# Reading the interface between an antibody Fv and a sigma 54 modulation protein

Target sequence: MQIQVNTDNFIHGDERVIEVAKAAVLNDLGHMDERLTRIEVHLKDQNAEKHGPDHILCTIEARPRGMDPMSAHHGAADIQAALKGSAKKLRTRLSSVFEKASAHR

Starting Fv: VH: EVQLVQSGAEVKKPGSSVKVSCKASGGSFSINTYSWVRQAPGQGLEWMGVILPILDDTDYAQKFQGRVTITADESTSTAYMELSSLRSEDTAVYYCARIVYLKSTVILAYWGQGTLVTVSS VL: NFMLTQPHSVSESPGKTVTISCTRSSGSIRGGGVQWYQQRPGSAPTTVIYRNDERPSGVPDRFSGSIDSSSNSASLTISGLKTEDEADYYCQSHELSPGNMVFGGGTKLTVL

This is the structural model for those sequences.
């Protein structure tokens, strides 16, 4: 699978952030790689738009083979926690969908 | 070149805890995933849990939930496994292993030398 | 939650072929991919097959892997057996939810 990492203008998307995002995706989704074509990670700092402690939003979108795209999101105080939460939510959603597909075989 | 060097053998009493270390070299410690696996004498391999250090993201096998704690120290490139409330059945060789993601699969590709923990009165 | 079941032991003569089975109790054998590890006495395991049928660099081509969806099982096949192949062999796969690793019970291969 291909992993693309996108950040907004308020998050410095340097090499380190990209490495951490890829590690988070592989940690939760790496065992599903053959069922996925593309993963998109979006990181946004909501401080300009939202007041509150959980100002970092991570959205991860997966493109399963032969299926519509699926996504999950998680807001947190920092990038690492937002990545962790979003990746785990997406793993749960994809696992449920893939288990149902395997049951029809 | 990836190497995983574990702490030495330990003898423990029932009811105590043990903390085994696994020092990694030859790669970026924090962004790699490390697993712990044990093997009782004459028995098979048993998965205990895993950590991604940079996220402090752990998963534990249900059998060990509540007794195992897996941690990592990025500054020393060292992973730790602590098992509490030890029983004689916890006598085993404890391995750390680094996960590699290769061709859409998860492989325990690099193994430490193992740490024998003996639990006896 | 699933289990991987292997025969406890197998034996065969040098030069012959052995097959070690690994049967998954629930969910598809294709769902997690299957790895095979070799463990010699006193040593840590090493990978001989990953992703059902792939060999890591340095593993002889007489080691091969396969899966069979109808029996929900994986197999490790070792042809041209050598005395150095005498070891314990473990299959391993993952749970899709919650993503935990599962090992088979292990198979002791004796080369007579």
């Amino acid at each position: 699978m291909q992993i693309q990492v996108n950040t907004d203008n308020f998050i410095h998307g340097d090499e380190r952030v990209i490495e951490v995002a890829k590690a988070a995706v592989l940690n939760d989704l790496g065992h599903m790689d053959e069922r996925l074509t593309r993963i998109e990670v979006h990181l946004k700092d909501q401080n300009a738009e939202k007041h509150g402690p959980d100002h970092i939003l991570c959205t991860i979108e997966a493109r399963p083979r032969g299926m519509d795209p699926m996504s999950a999101h998680h807001g947190a105080a920092d990038i690492q926690a937002a990545l962790k939460g979003s990746a785990k939510k997406l793993r749960t959603r994809l696992s449920s969908v893939f288990e149902k597909a395997s049951a029809h075989r | 070149e990836v190497q995983l060097v574990q702490s030495g053998a330990e003898v423990k009493k029932p009811g105590s805890s043990v903390k085994v270390s696994c020092k990694a070299s030859g790669g970026s410690f924090s962004i790699n995933t490390y697993s712990w696996v044990r093997q009782a004498p004459g028995q098979g391999l048993e998965w205990m849990g895993v950590i991604l250090p940079i996220l402090d993201d752990t998963d534990y096998a249900q059998k060990f939930q509540g007794r195992v704690t897996i941690t990592a120290d990025e500054s020393t490139s060292t992973a730790y496994m602590e098992l509490s409330s030890l029983r004689s059945e916890d006598t085993a060789v404890y391995y750390c292993a680094r996960i590699v993601y290769l061709k859409s699969t998860v492989i325990l590709a690099y193994w430490g030398q193992g740490t024998l923990v003996t639990v006896s009165s | 939650n699933f289990m991987l079941t292997q025969p406890h032991s197998v034996s065969e003569s040098p030069g012959k072929t052995v097959t070690i089975s690994c049967t998954r109790s629930s969910g598809s054998i294709r769902g997690g991919g299957v790895q095979w590890y070799q463990q010699r006495p006193g040593s840590a395991p090493t990978t001989v097959i990953y992703r059902n049928d792939e060999r890591p660099s340095g593993v002889p081509d007489r080691f091969s892997g396969s899966i069979d969806s109808s029996s929900n099982s994986a197999s490790l096949t070792i042809s041209g057996l050598k005395t150095e192949d005498e070891a314990d062999y473990y299959c391993q796969s993952h749970e899709l939810s919650p993503g935990n690793m599962v090992f088979g019970g292990g198979t002791k291969l004796t080369v007579l």

The target is a sigma 54 modulation protein / S30EA ribosomal protein from Rhodobacterales, or possibly one domain of it. The site is mostly helical and draws mainly on the stretches R16 to R35 and Q80 to S102. Binder residues carry H: or L: for the heavy or light chain, and target residues have no prefix. Numbering is sequential along each chain.

All structures and binding effects here are computed estimates that only experiments could confirm. Each variant is built on and compared with the current lead, initially the starting Fv.

## CDR-L3 and CDR-H2 against the helices

Problem: Does binding get worse or better with L:S97A?

Solution: Most likely neither. This CDR-L3 serine only grazes S95 and E99, and alanine still brushes S95, so the hydroxyl seems to contribute little here. Elsewhere, H:S104 stops packing against D33. The mutation is not kept.

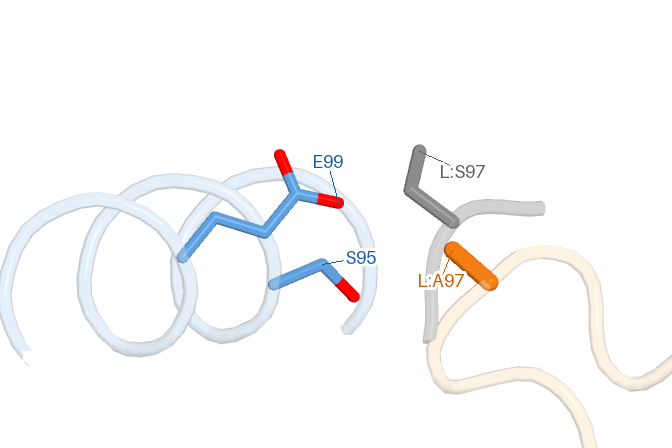
L:S97A near target S95 and E99, with the old side chain gray, the new one orange and target residues blue. In every panel, a dashed line is a polar contact in that particular model; some don't hold up in repeat predictions, and the text doesn't count them.

Problem: Does H:I54F make the Fv bind better?

Solution: No, it is predicted to bind far worse. The CDR-H2 isoleucine rests on V20, whereas phenylalanine leaves the complex without a reliable pose. The ring may be too bulky for this spot on the helix, and isoleucine stays.

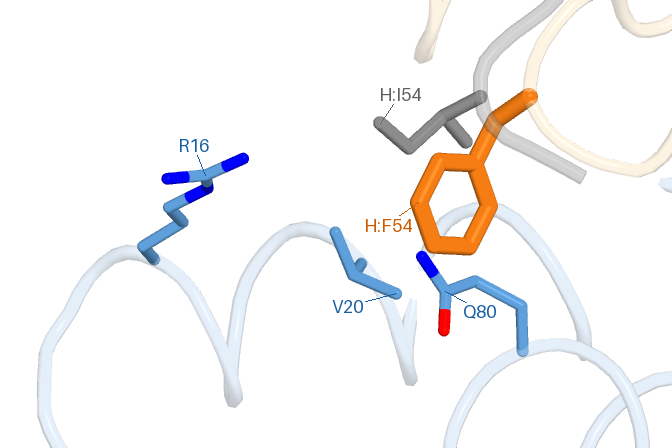
H:I54F with target R16, V20 and Q80.

Problem: Is H:L52W likely to gain or lose affinity?

Solution: It is likely to lose a great deal. Leucine, also in CDR-H2, lies against A23 and N27. With tryptophan no convincing complex emerges, perhaps because an indole cannot fit so close to the helix. The current lead stands.

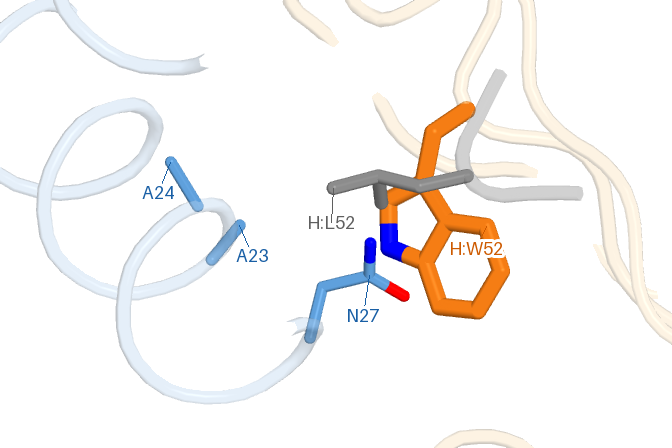
H:L52W with target A23, A24 and N27.

Problem: Is the L:L96N variant a weaker or stronger partner?

Solution: Neither, by prediction. The backbone hydrogen bond at this CDR-L3 position moves from S95 to target H31, and asparagine bonds to E99. H:I31 gains packing on A23 and L:P98 on N27 and D28, but H:D59 loses its salt bridge to R91. These changes may cancel, and leucine stays.

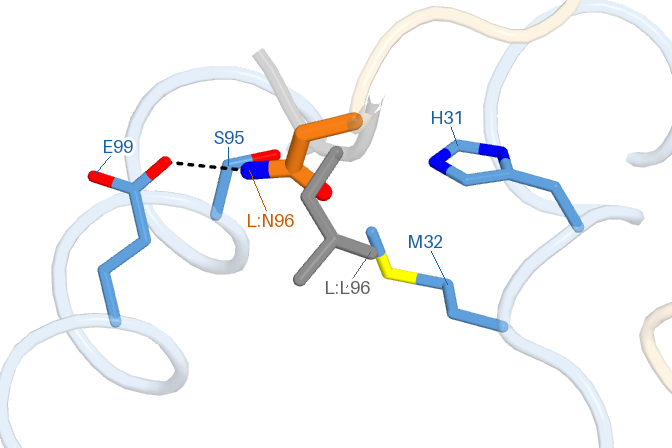
L:L96N with target H31, M32, S95 and E99.

Problem: Does H:L52F do anything to binding at all?

Solution: Yes, it greatly weakens predicted binding. Leucine's fit against A23 and N27 gives way to an uncertain pose, suggesting that even a smaller aromatic ring is the wrong shape. The variant is dropped.

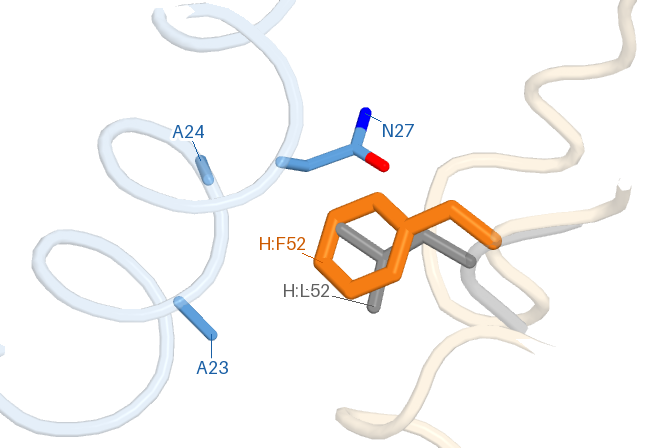
H:L52F with target A23, A24 and N27.

Problem: Is H:D56G likely to hurt the interaction?

Solution: Yes, it likely does. The CDR-H2 aspartate hydrogen-bonds to K84 through its backbone, while glycine hardly reaches that residue. Glycine's flexibility may loosen the loop, and a new backbone bond from H:K103 to D33 does not appear to compensate. Aspartate stays.

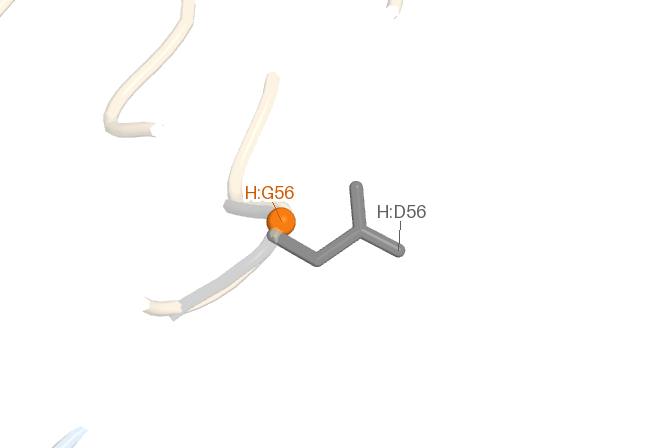
H:D56G, with no target residue close enough to be drawn.

Problem: Does binding get worse or better with H:L52V?

Solution: Worse, most likely. The shorter valine keeps N27 but loses A23. Its neighbours rearrange: H:I54 picks up R16 and E19, H:L55 trades Q80 for A23, and H:D56 loses its bond to K84. H:D57 escapes the like charge of D28, but the loop seems less well seated overall. Leucine stays.

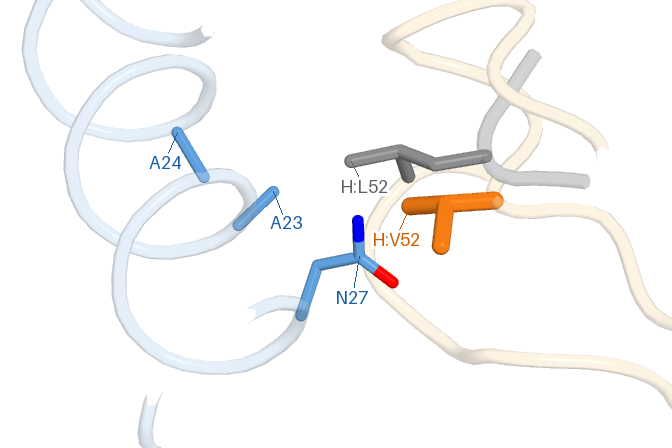
H:L52V with target A23, A24 and N27.

Problem: Does L:L96I make the Fv bind better?

Solution: No, predicted binding stays about the same. As with asparagine, the backbone hydrogen bond switches from S95 to target H31. Side-chain identity seems to matter little in this setting, and the current lead is unchanged.

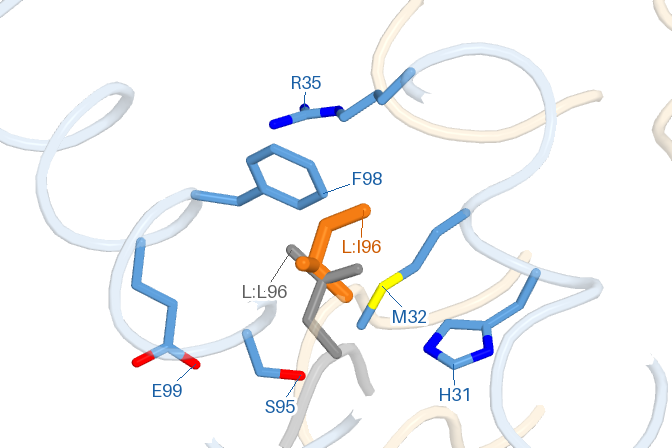
L:L96I with target H31, M32, R35, S95, F98 and E99.

## CDR-H3 and CDR-H1

Problem: Would you expect H:S104Y to gain or lose affinity?

Solution: It is expected to lose affinity. The CDR-H3 serine nestles against D33 and E34, bonding to D33 through both backbone and side chain, and to the backbone of E34. Tyrosine instead bonds to the M1 backbone and lies against M1, L26 and D33, while L:R51 gains a salt bridge to D33. The compact polar network is probably worth more, so serine stays.

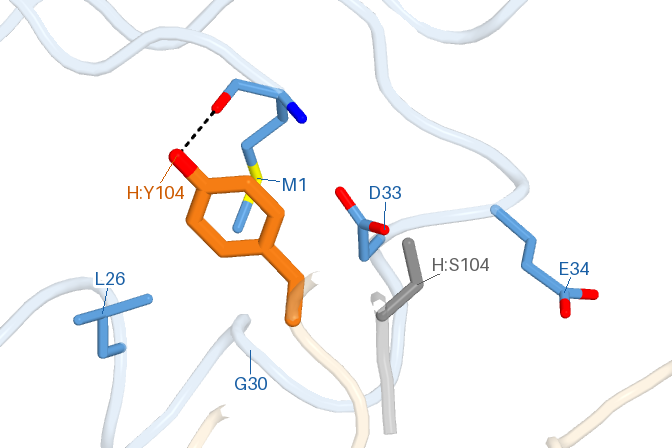
H:S104Y with target M1, L26, G30, D33 and E34.

Problem: Is the H:I31V variant a weaker or stronger partner?

Solution: Apparently neither, as modelled. In CDR-H1, valine preserves isoleucine's contact with E19 and adds A23, while H:S104 gains a bond to the backbone of target H31. Either branched side chain seems adequate, and the mutation is not carried forward.

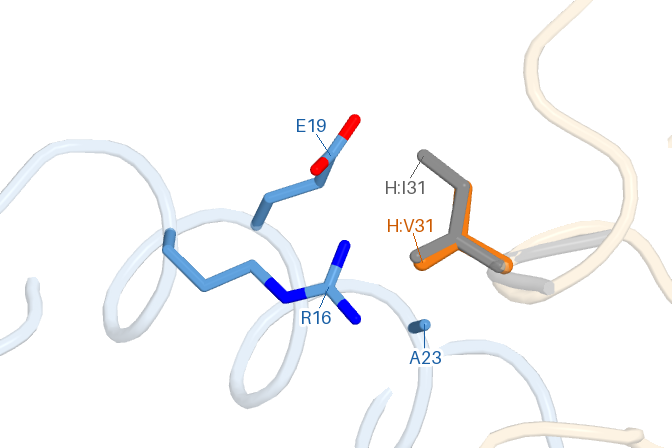
H:I31V with target R16, E19 and A23.

## CDR-L1

Problem: Does L:G31L do anything to binding?

Solution: Yes, it strengthens predicted binding. Glycine only skims R35, whereas leucine makes a backbone hydrogen bond to it and packs against S102. The side chain plausibly fills empty space while steadying the loop. This variant becomes the current lead.

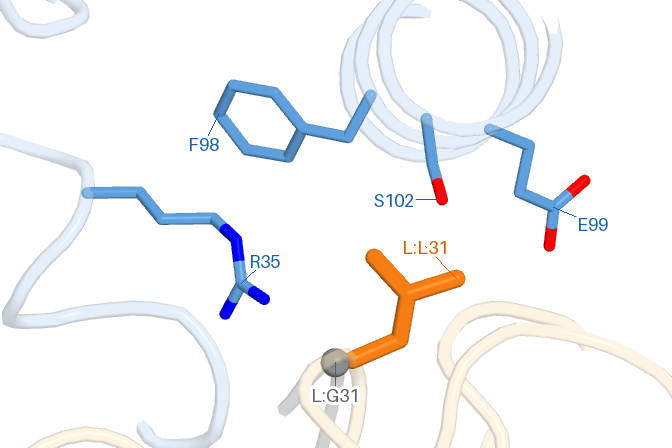
L:G31L with target R35, F98, E99 and S102.

Problem: Could you say whether L:G33S is likely to hurt the interaction?

Solution: It is actually expected to help. Glycine has no lasting target contact, but serine hydrogen-bonds to E34, whose carboxylate suits a hydroxyl donor. H:Y101 gains a bond to the L26 backbone and H:V106 meets G30, while H:S104 loses bonds to the D33 and E34 backbones and L:L96 its bond to S95. The benefit may therefore reflect a wider resettling. The current lead now carries L:G31L/L:G33S.

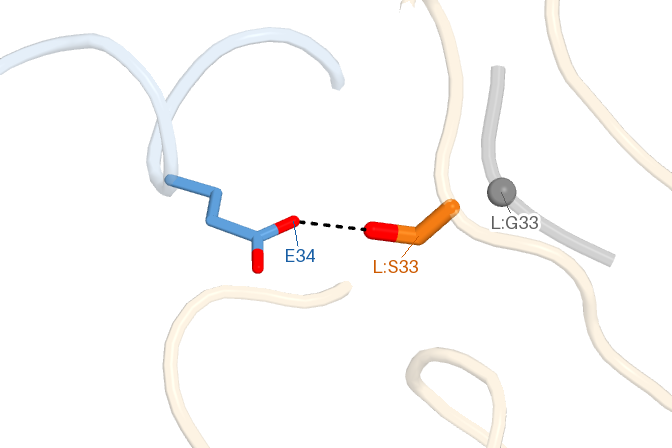
L:G33S with target E34.

## CDR-H2 and CDR-L3 side chains

Problem: Does binding get worse or better with H:L52I?

Solution: Far worse, most likely. Leucine still sits on A23 and N27 in the current lead, yet its isomer yields no trustworthy pose. Size cannot explain this, so branching next to the backbone, which valine shares, may be the trouble. Leucine stays.

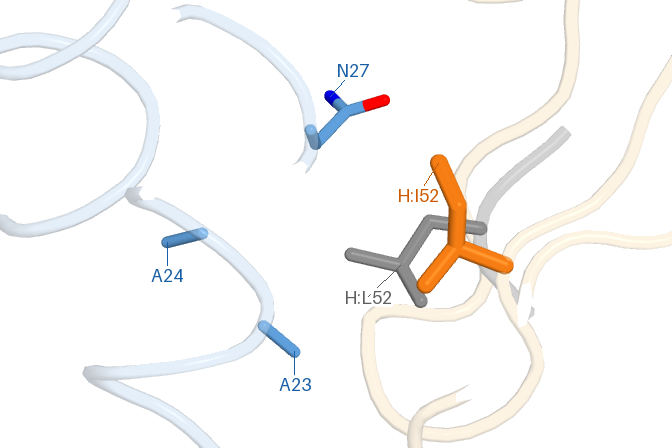
H:L52I with target A23, A24 and N27.

Problem: On the current lead, does L:L96I improve binding?

Solution: No, it is now predicted to bind worse. Leucine here packs against M32 and S95, with a backbone bond to target H31. Isoleucine keeps that bond, adds another to S95 and reaches F98 and E99, but gives up M32. Leucine lacks that M32 contact in the starting Fv, which may explain why the same mutation is neutral there. It is not kept.

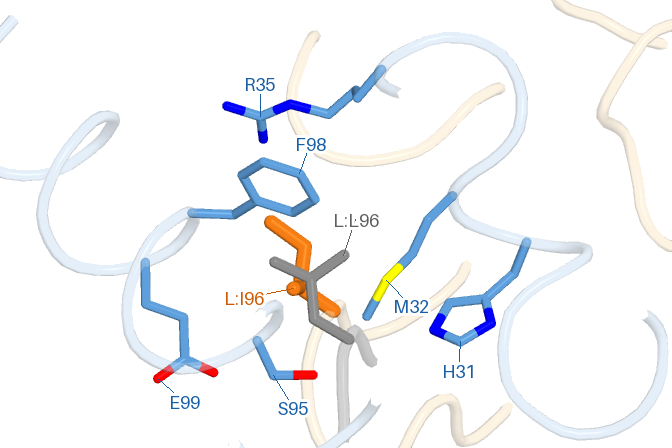
L:L96I with target H31, M32, R35, S95, F98 and E99.

Problem: In this background, is H:L52W likely to gain or lose affinity?

Solution: Again, it is likely to lose heavily. The packing on A23 and N27 is replaced by no dependable arrangement, so the light-chain mutations apparently make no room for the ring. The current lead stands.

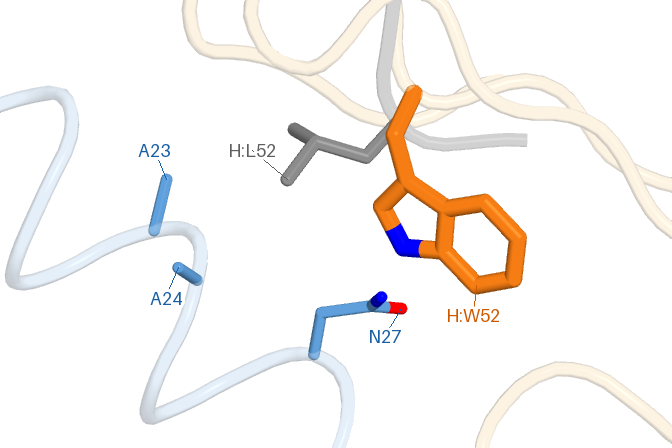
H:L52W with target A23, A24 and N27.

## CDR-H3 and CDR-L1 around target G30 to R35

Problem: Is the H:V106P variant a weaker or stronger partner?

Solution: Stronger, by prediction. Proline covers target G30 and H31 just as valine does, so its own contacts do not explain the gain. Its ring may instead hold CDR-H3 in a useful shape: H:S104 now touches M1 and bonds to its backbone, and H:T105 takes over from H:S104 in bonding to D33. H:D59 loses its salt bridge to K88, and H:Y101 its packing on G30. The mutation joins the current lead.

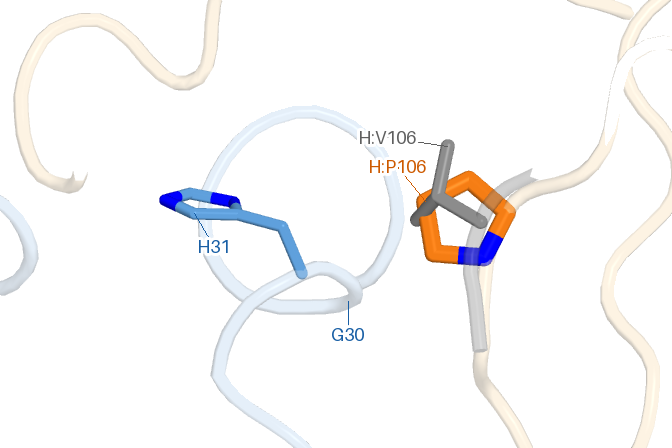
H:V106P with target G30 and H31.

Problem: Does L:L31F change binding at all?

Solution: Not really, it is computed to be neutral. Leucine now lies against F98 and S102, and phenylalanine against R35 and S102, while L:L96 shifts from M32 to F98. Either hydrophobic side chain seems to serve, and leucine is retained.

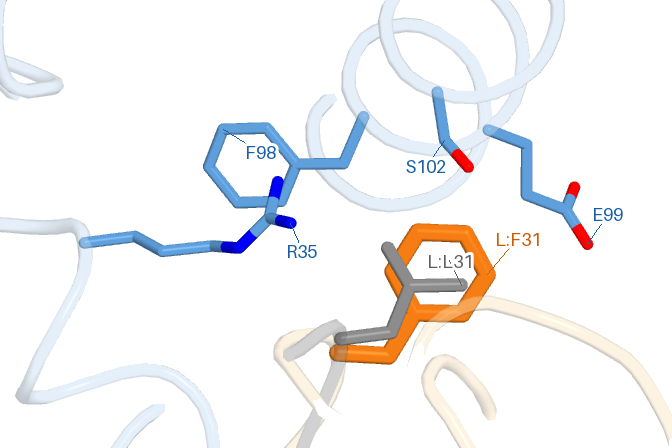
L:L31F with target R35, F98, E99 and S102.

## The whole interface

The best design is L:G31L/L:G33S/H:V106P. It has a confidently modelled interface and is predicted to bind far better than the starting Fv.

Final Fv: VH: EVQLVQSGAEVKKPGSSVKVSCKASGGSFSINTYSWVRQAPGQGLEWMGVILPILDDTDYAQKFQGRVTITADESTSTAYMELSSLRSEDTAVYYCARIVYLKSTPILAYWGQGTLVTVSS VL: NFMLTQPHSVSESPGKTVTISCTRSSGSIRLGSVQWYQQRPGSAPTTVIYRNDERPSGVPDRFSGSIDSSSNSASLTISGLKTEDEADYYCQSHELSPGNMVFGGGTKLTVL

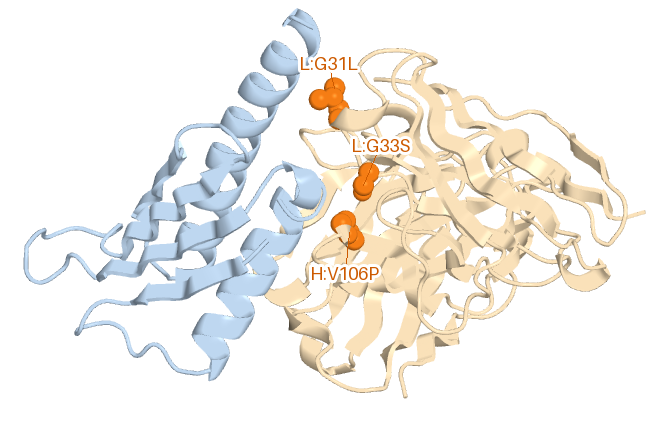
The final complex, with the target pale blue, the binder pale orange and the side chains of L:G31L/L:G33S/H:V106P as orange spheres.

What does this target want from a binder? Along V20 to N27, the predictions favor closely fitted aliphatic side chains: leucine at H:52 and isoleucine at H:54. Beside them, H:L55 packs against A24, Q80 and K84, H:D56 bonds to K84, and H:D57 and H:D59 pair with K88 and R91. In CDR-H3, where H:Y101 holds L26, they favor a small polar serine at H:104 and proline at H:106.

In the light chain, they favor a sizeable hydrophobic residue at L:31 near S102, and leucine at L:96 once it reaches M32. Serine is preferred to glycine at L:33, although in the final model the hydrogen bond to E34 comes from L:N52. The predictions argue against aromatic rings at H:52, H:54 and H:104, against valine or isoleucine at H:52, and against glycine at H:56. They also warn that a mutation that is neutral in one background can be costly in another.